The target is an N-acetyltransferase from Myxococcus.

Target sequence: MMRPAEERDAPALARIYNQAMKPGIYAVPVNKPVTAEDRVAWLKRFQPPFGAWVYETPSGDVQGWCSLIPFAVRPSYPGIAEISAYVDETHRASGIGGLLLACLVSEARKRGLRSLVSLAFEKNVVSISGCLQAGFRPMALLPDVATFGDHFETVAWIQKDLLEEDPPALRHLLEKGSSSRGGAR

Starting nanobody, numbered sequentially along the chain: QVQLQESGGGLVQAGGSLRLSCAASGRTNLVYITGWFRQAPGKEREFVAAVLWGGSITYYADSVKGRFTISRDNAKNTVFLQMNSLKPEDTAVYYCAGGNNLDKVPRPEGYDYWGKGTQVTVSS

Predicted starting complex, target first:
């Protein structure tokens, strides 16, 4: 079940993010691990239209999370957000990534956004494939912009137009999420 | 929509070389992966090689590794297959394909756009 992230989720937010720092994952540059305290502070900085959400099992286990964050430091880009999405390493290939992307698309539309951007390492083919299936398309490659120790990696800029019709796979996930929440406001 | 056009096929002696081209036109950003497949008479279409949109990440069937090189020129929206050390068993119609499903790179089902094919014949 997707729900807004809360401060009590900070340990899971940190844990799952730190899994993505491992060499060979190509999701974020390897760096010092973030702490639960870092994630509490991070959650407090969100302002509309931005936010964070978690995928929680019925037993209360957080297995993934996603966010809408500012695309750039300039305040002049009101129709666009950058996305992040991370799935617990023991639950990858379970369909959670698709649910996170569907949540981001649904929440972005509610908030009046027109476009979503993912800045993904080119070598993160799993993340890129998921975004492409959700209707993201490549805009640019940014060669050698992300550091990994003594070398650099290429970042792909992939972007979804929220005003275009969704691919069937994403449409099915958006419809399923709507059905499962039936009537709730 | 995306159109794919192959060129560069022909007849070549065993041990020789050919370079195939696949020119893409239309909304070319609808294609993140470009691949080459081949089909000999009476056989199923088989994967040869693929390259991602950026040009640096490539995939090869084991039967062509070390002999074939795939490359991409994004300025020309063109993908190339350099085929060296050709063997009679490389004789086939070669198809260029484009798609977005990176979970299905060696499978034809992962590709939405297909060229008409170009014949490659390797004589002994």

All structures and outcomes here are computed predictions, with no affinity measurements behind them.

Is binding enhanced by p.Trp53Leu with p.Leu102Asn? In the starting design, the first parent, Trp53 in CDR2 rests on target Pro138, Ala140 and Leu141. Leu102 in CDR3 lies against target Val125, Ser129 and Leu132, with a backbone hydrogen bond to Ser129.

Prediction: No, greatly diminished, with no reliable bound pose. Shrinking one hydrophobic side chain and making another polar probably weakens packing, though their effects cannot be separated.

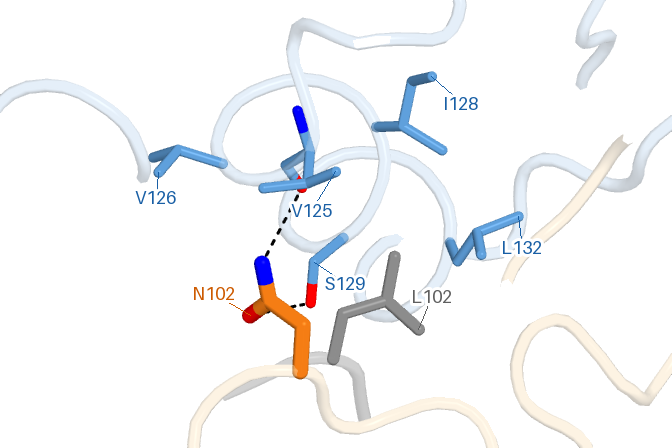
Binder p.Leu102Asn, old side chain gray and new orange, with target Val125, Val126, Ile128, Ser129 and Leu132 in blue. Only one of the repeated predictions is pictured each time, with dashes for its possible hydrogen bonds; only those that persist from model to model count as bonds in the text.

Would p.Ile57His help or hurt the interaction? Ile57 in CDR2 contacts target loop residues Glu122 and Lys123.

Prediction: Hurt, badly. The nanobody can no longer be placed with confidence, suggesting that a polar ring substitutes poorly for an aliphatic side chain here.

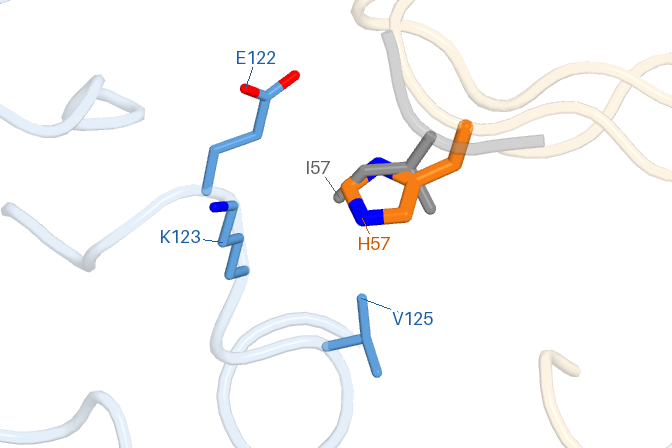
Binder p.Ile57His beside target Glu122, Lys123 and Val125.

Assume p.Leu30Glu and p.Ile57Arg are introduced. Is binding predicted to drop? Leu30 in CDR1 leans on target Arg137, and Ile57 on target Glu122 and Lys123.

Prediction: Yes, it drops. Glu30 only grazes target Arg137 and Arg57 only grazes target Val125, although binder Ser56 now packs against target Glu122. The new charges seem to sacrifice packing without earning a salt bridge.

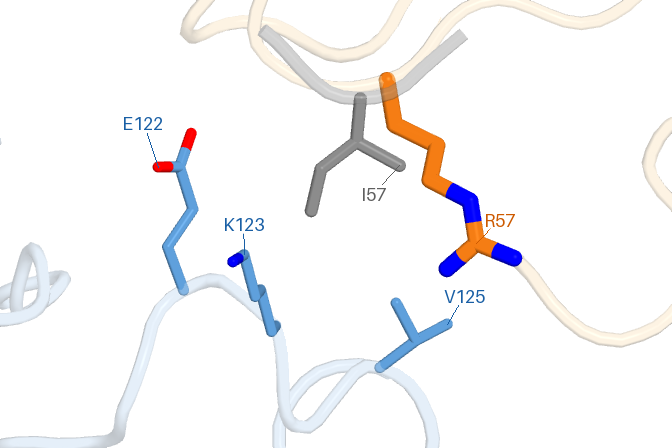
Binder p.Ile57Arg beside target Glu122, Lys123 and Val125.

Do p.Gly54Asp, p.Tyr59Gln and p.Asn101Tyr make this a weaker binder? In CDR2, Gly54 brushes target Glu122 and Leu141, and Tyr59 brushes target Val125. Asn101 in CDR3 rests on target Gln133.

Prediction: Yes, much weaker, with no dependable pose. Repulsion between Asp54 and target Glu122 is one possible cause.

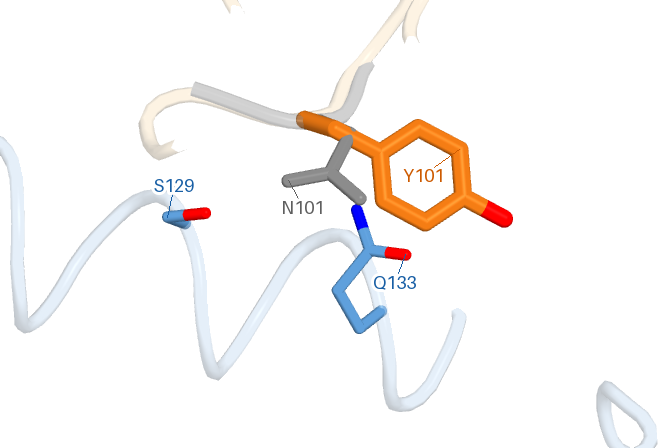
Binder p.Asn101Tyr, overlaid on the parent's pose, with target Ser129 and Gln133.

How would you characterise the impact of p.Arg27Pro and p.Leu102Gln on the bound state? Arg27 in CDR1 forms a salt bridge with target Glu164, while Leu102 sits on the target helix around Ser129.

Prediction: It is strongly destabilised, and its geometry becomes uncertain. Proline cannot keep the charge pair, and glutamine brings a polar group to a largely nonpolar patch. Either could be responsible.

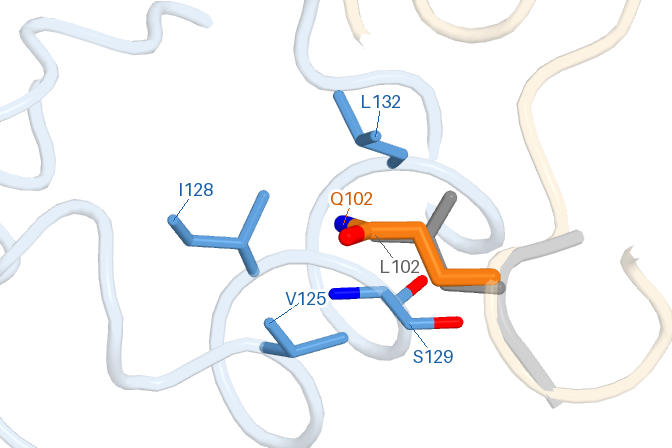
Binder p.Leu102Gln with target Val125, Ile128, Ser129 and Leu132.

Up, down, or flat: how do p.Val31Ile and p.Ser56Ala affect binding? Val31 in CDR1 has no lasting target contact, and Ser56 in CDR2 hydrogen-bonds to target Glu122.

Prediction: Up, and this mutant becomes the parent. Ile31 also lacks a lasting contact, and Ala56 just skims Glu122. Elsewhere, binder Asn29 gains packing on target Arg137, and binder Asn100 a hydrogen bond to target Gln133. The benefit may be indirect, through loop adjustments from either edit.

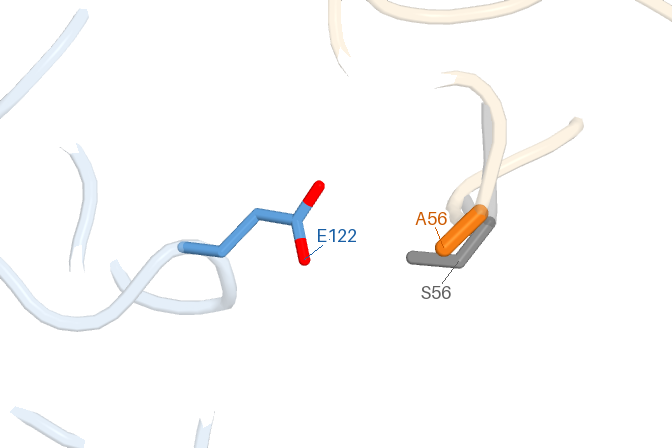
Binder p.Ser56Ala beside target Glu122.

Is binding enhanced by p.Ile57Leu, p.Asn101Ser and p.Leu102Tyr? Ile57 meets target Glu122 and Lys123, Asn101 meets target Gln133, and Leu102 now covers target Val125, Ile128, Ser129 and Leu132.

Prediction: No, sharply diminished. Leu57 scarcely reaches target Val125, and Ser101 holds no steady contact. Tyr102 lies on target Val125, Val126 and Ser129 without the backbone hydrogen bond, and binder Tyr32 loses target Pro138. The ring at 102 may be too large for leucine's niche, though the other edits could contribute.

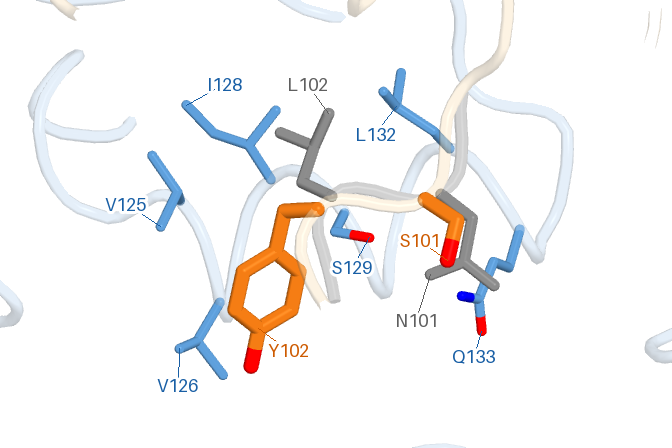
Binder p.Leu102Tyr and p.Asn101Ser with target Val125, Val126, Ile128, Ser129, Leu132 and Gln133.

Would p.Leu30Asp help or hurt? Leu30 lies against target Arg137.

Prediction: Neither, really, so the parent stays. Asp30 forms a salt bridge with Arg137, and binder Asn29 picks up target Pro138. The charge pair may only repay the lost nonpolar packing and the cost of shedding water.

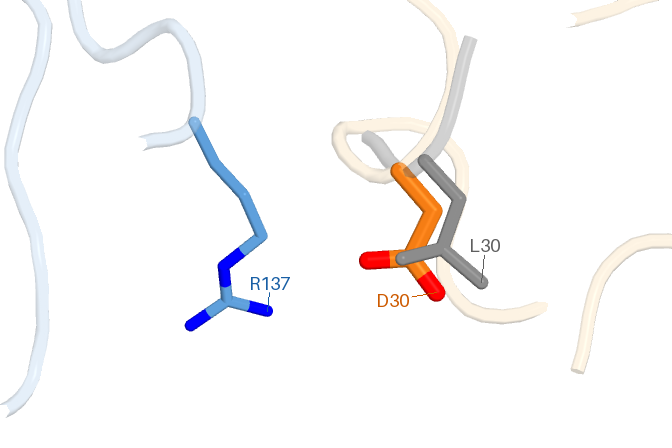
Binder p.Leu30Asp beside target Arg137.

Assume p.Tyr32Ile is introduced. Is binding predicted to drop? Tyr32 in CDR1 nestles among target Ile128, Leu132 and Pro138.

Prediction: Yes, steeply, and no trustworthy pose remains. Isoleucine is hydrophobic but probably too short to span the target's helix and strand as the ring does.

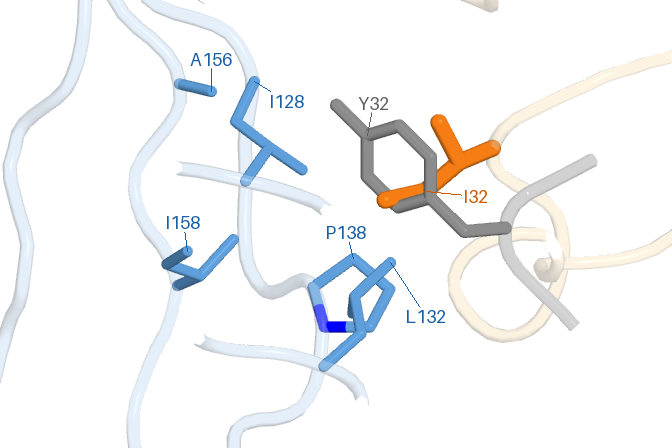
Binder p.Tyr32Ile among target Ile128, Leu132, Pro138, Ala156 and Ile158.

Do p.Tyr32Phe, p.Leu102Phe and p.Asp103Leu make this a weaker binder? Tyr32 and Leu102 share target Ile128 and Leu132, while Asp103 in CDR3 lightly touches target Ser129.

Prediction: Yes, far weaker, with no convincing complex. Extra hydrophobicity seems insufficient in itself. The lost hydroxyl, the bulk at 102 or the lost charge could each matter.

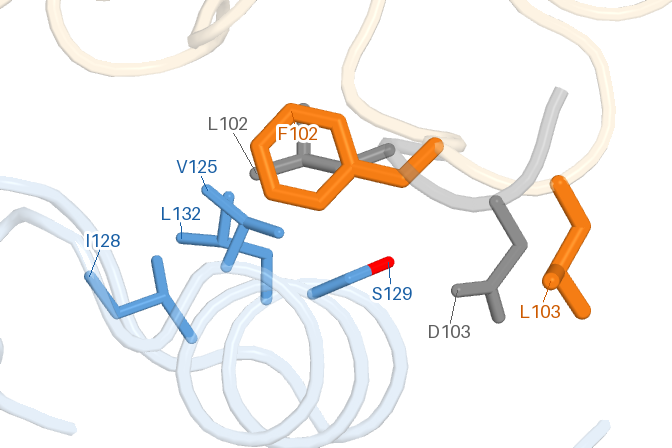
Binder p.Leu102Phe and p.Asp103Leu with target Val125, Ile128, Ser129 and Leu132.

What is the impact of p.Asn100Gly and p.Asp103Gly on the bound state? Asn100 in CDR3 rests on target Leu132 and hydrogen-bonds to target Gln133. Asp103 skims target Ser129.

Prediction: It is greatly destabilised, leaving the pose unresolved. The glycines remove side chains and probably make CDR3 too flexible.

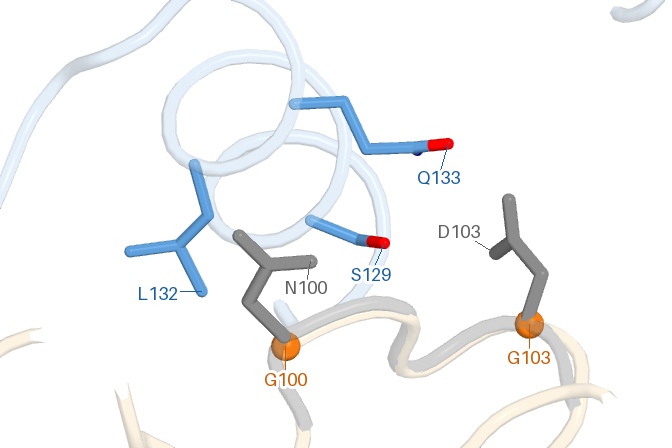
Binder p.Asn100Gly and p.Asp103Gly with target Ser129, Leu132 and Gln133.

Up, down, or flat: how do p.Arg27Asn and p.Gly54Leu affect binding? Arg27 pairs with target Glu164, and Gly54 grazes target Glu122 and Leu141.

Prediction: Far down, with no reliable placement. Losing the salt bridge or crowding the glycine's space would each fit the earlier mutants, but neither position is tested alone.

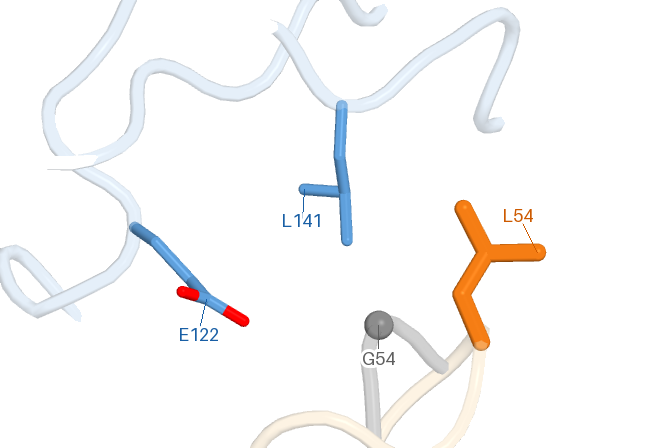
Binder p.Gly54Leu with target Glu122 and Leu141.

Is binding enhanced by p.Asn100Thr? Asn100 contacts target Leu132 and hydrogen-bonds to target Gln133.

Prediction: No, essentially unaltered, and the parent is kept. Thr100 reproduces the packing and hydrogen bonds, so one small polar residue apparently stands in for another.

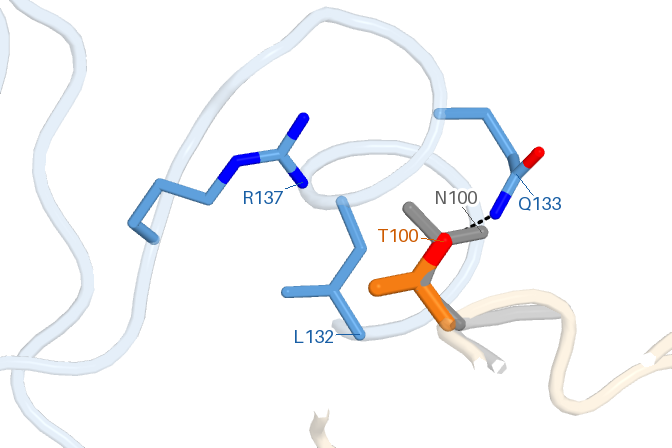
Binder p.Asn100Thr with target Leu132, Gln133 and Arg137.

Would p.Asn100Leu help or hurt? It replaces the same asparagine, which engages target Leu132 and Gln133.

Prediction: Help, and this mutant becomes the parent. Leu100 gives up those contacts to lie against target Arg137, plausibly along its aliphatic stem. Binder Leu52 gains target Val125, Trp53 gains target Met139, and Asp103 hydrogen-bonds to target Ser129. Meanwhile binder Asn101 leaves target Gln133, and Leu102 loses target Ile128 and its backbone bond to Ser129. The new packing appears to outweigh these losses.

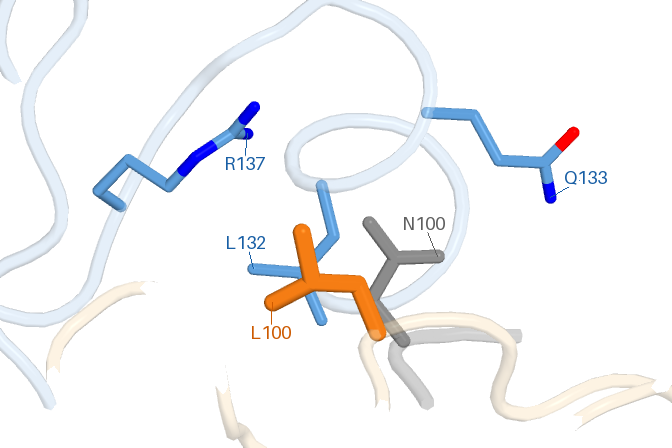
Binder p.Asn100Leu with target Leu132, Gln133 and Arg137.

Assume p.Asn29Tyr, p.Leu30Phe and p.Leu100Tyr are introduced. Is binding predicted to drop? Asn29 in CDR1 now only brushes target Arg137 and Pro138, while both leucines rest on that arginine.

Prediction: Yes, heavily, and no credible pose emerges. Three aromatic rings may overcrowd the space around Arg137.

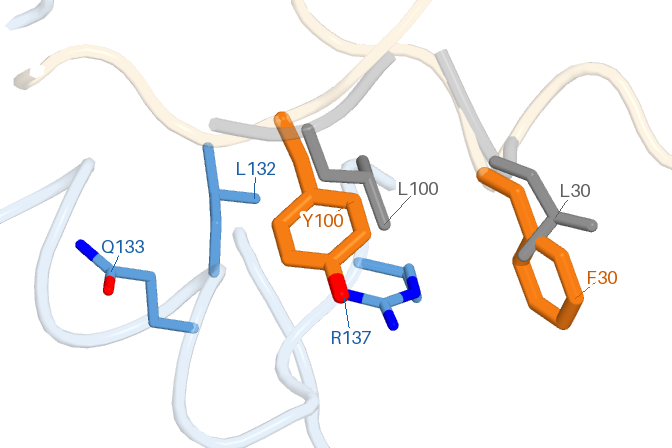
Binder p.Leu100Tyr and p.Leu30Phe with target Leu132, Gln133 and Arg137.

Do p.Asn29Lys, p.Leu30Asp and p.Ile57Val make this a weaker binder? Asn29 skims target Arg137 and Pro138, Leu30 leans on Arg137, and Ile57 now lies on target Lys123 and Val125.

Prediction: No, a stronger one, which becomes the parent. Lys29 packs against target Arg137 and forms a salt bridge with target Glu164, while Asp30 forms one with Arg137. Val57 keeps isoleucine's partners, binder Ala56 settles on target Glu122, and Asp103 loses its bond to target Ser129. Complementary charges probably help, but p.Leu30Asp alone is neutral in an earlier parent, and no single edit can be credited.

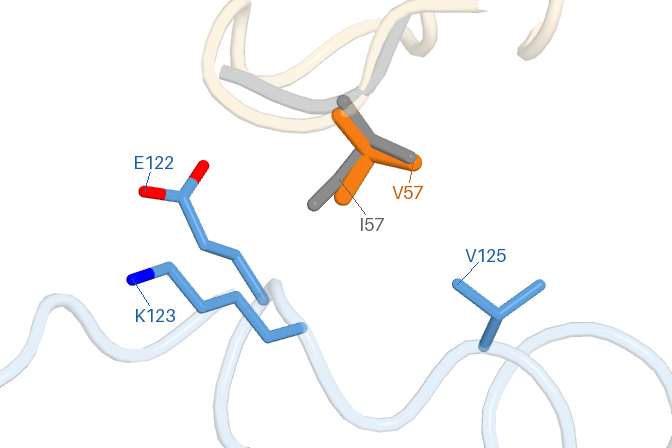
Binder p.Ile57Val beside target Glu122, Lys123 and Val125.

How would you characterise the impact of p.Leu100Asn on the bound state? Leu100 lies against target Arg137.

Prediction: It is destabilised, so leucine stays. Asn100 hardly reaches target Leu132 and Arg137, although binder Asp103 regains its hydrogen bond to target Ser129. This reversal again suggests that nonpolar packing at 100 is worth more.

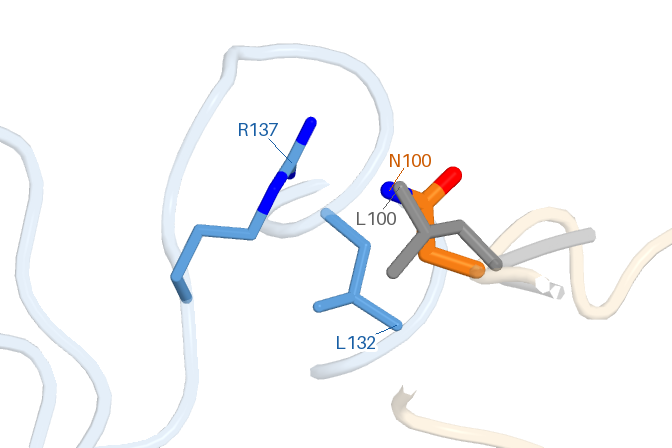
Binder p.Leu100Asn with target Leu132 and Arg137.

The best design carries p.Asn29Lys, p.Leu30Asp, p.Val31Ile, p.Ser56Ala, p.Ile57Val and p.Asn100Leu. It is predicted to bind far better than the start, with a confidently modelled interface.

Final sequence: QVQLQESGGGLVQAGGSLRLSCAASGRTKDIYITGWFRQAPGKEREFVAAVLWGGAVTYYADSVKGRFTISRDNAKNTVFLQMNSLKPEDTAVYYCAGGLNLDKVPRPEGYDYWGKGTQVTVSS

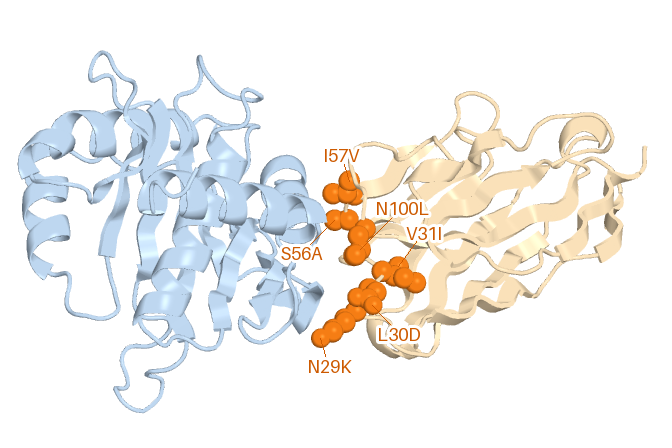
The final complex, target pale blue and binder pale orange, with side chains that differ from the start as orange spheres.

For this target, the predictions favor a close-fitting hydrophobic core. Binder Tyr32 sets its ring on target Ile128, Leu132 and Pro138, Trp53 covers the target strand from Pro138 to Leu141, and Leu52 and Leu102 meet the target helix at Val125. Around this core they favor leucine over asparagine at binder position 100, valine or isoleucine at 57, and Ile31 together with Ala56. Charges are best matched, with binder Arg27 and Lys29 facing target Glu164 and binder Asp30 facing target Arg137.

The predictions argue against isoleucine at 32 and histidine at 57. Less certainly, since these edits come only in combinations, they disfavor polar or aromatic residues at 102, shrinking Trp53, replacing Arg27 or Gly54, adding glycines to CDR3 and clustering aromatic rings around target Arg137.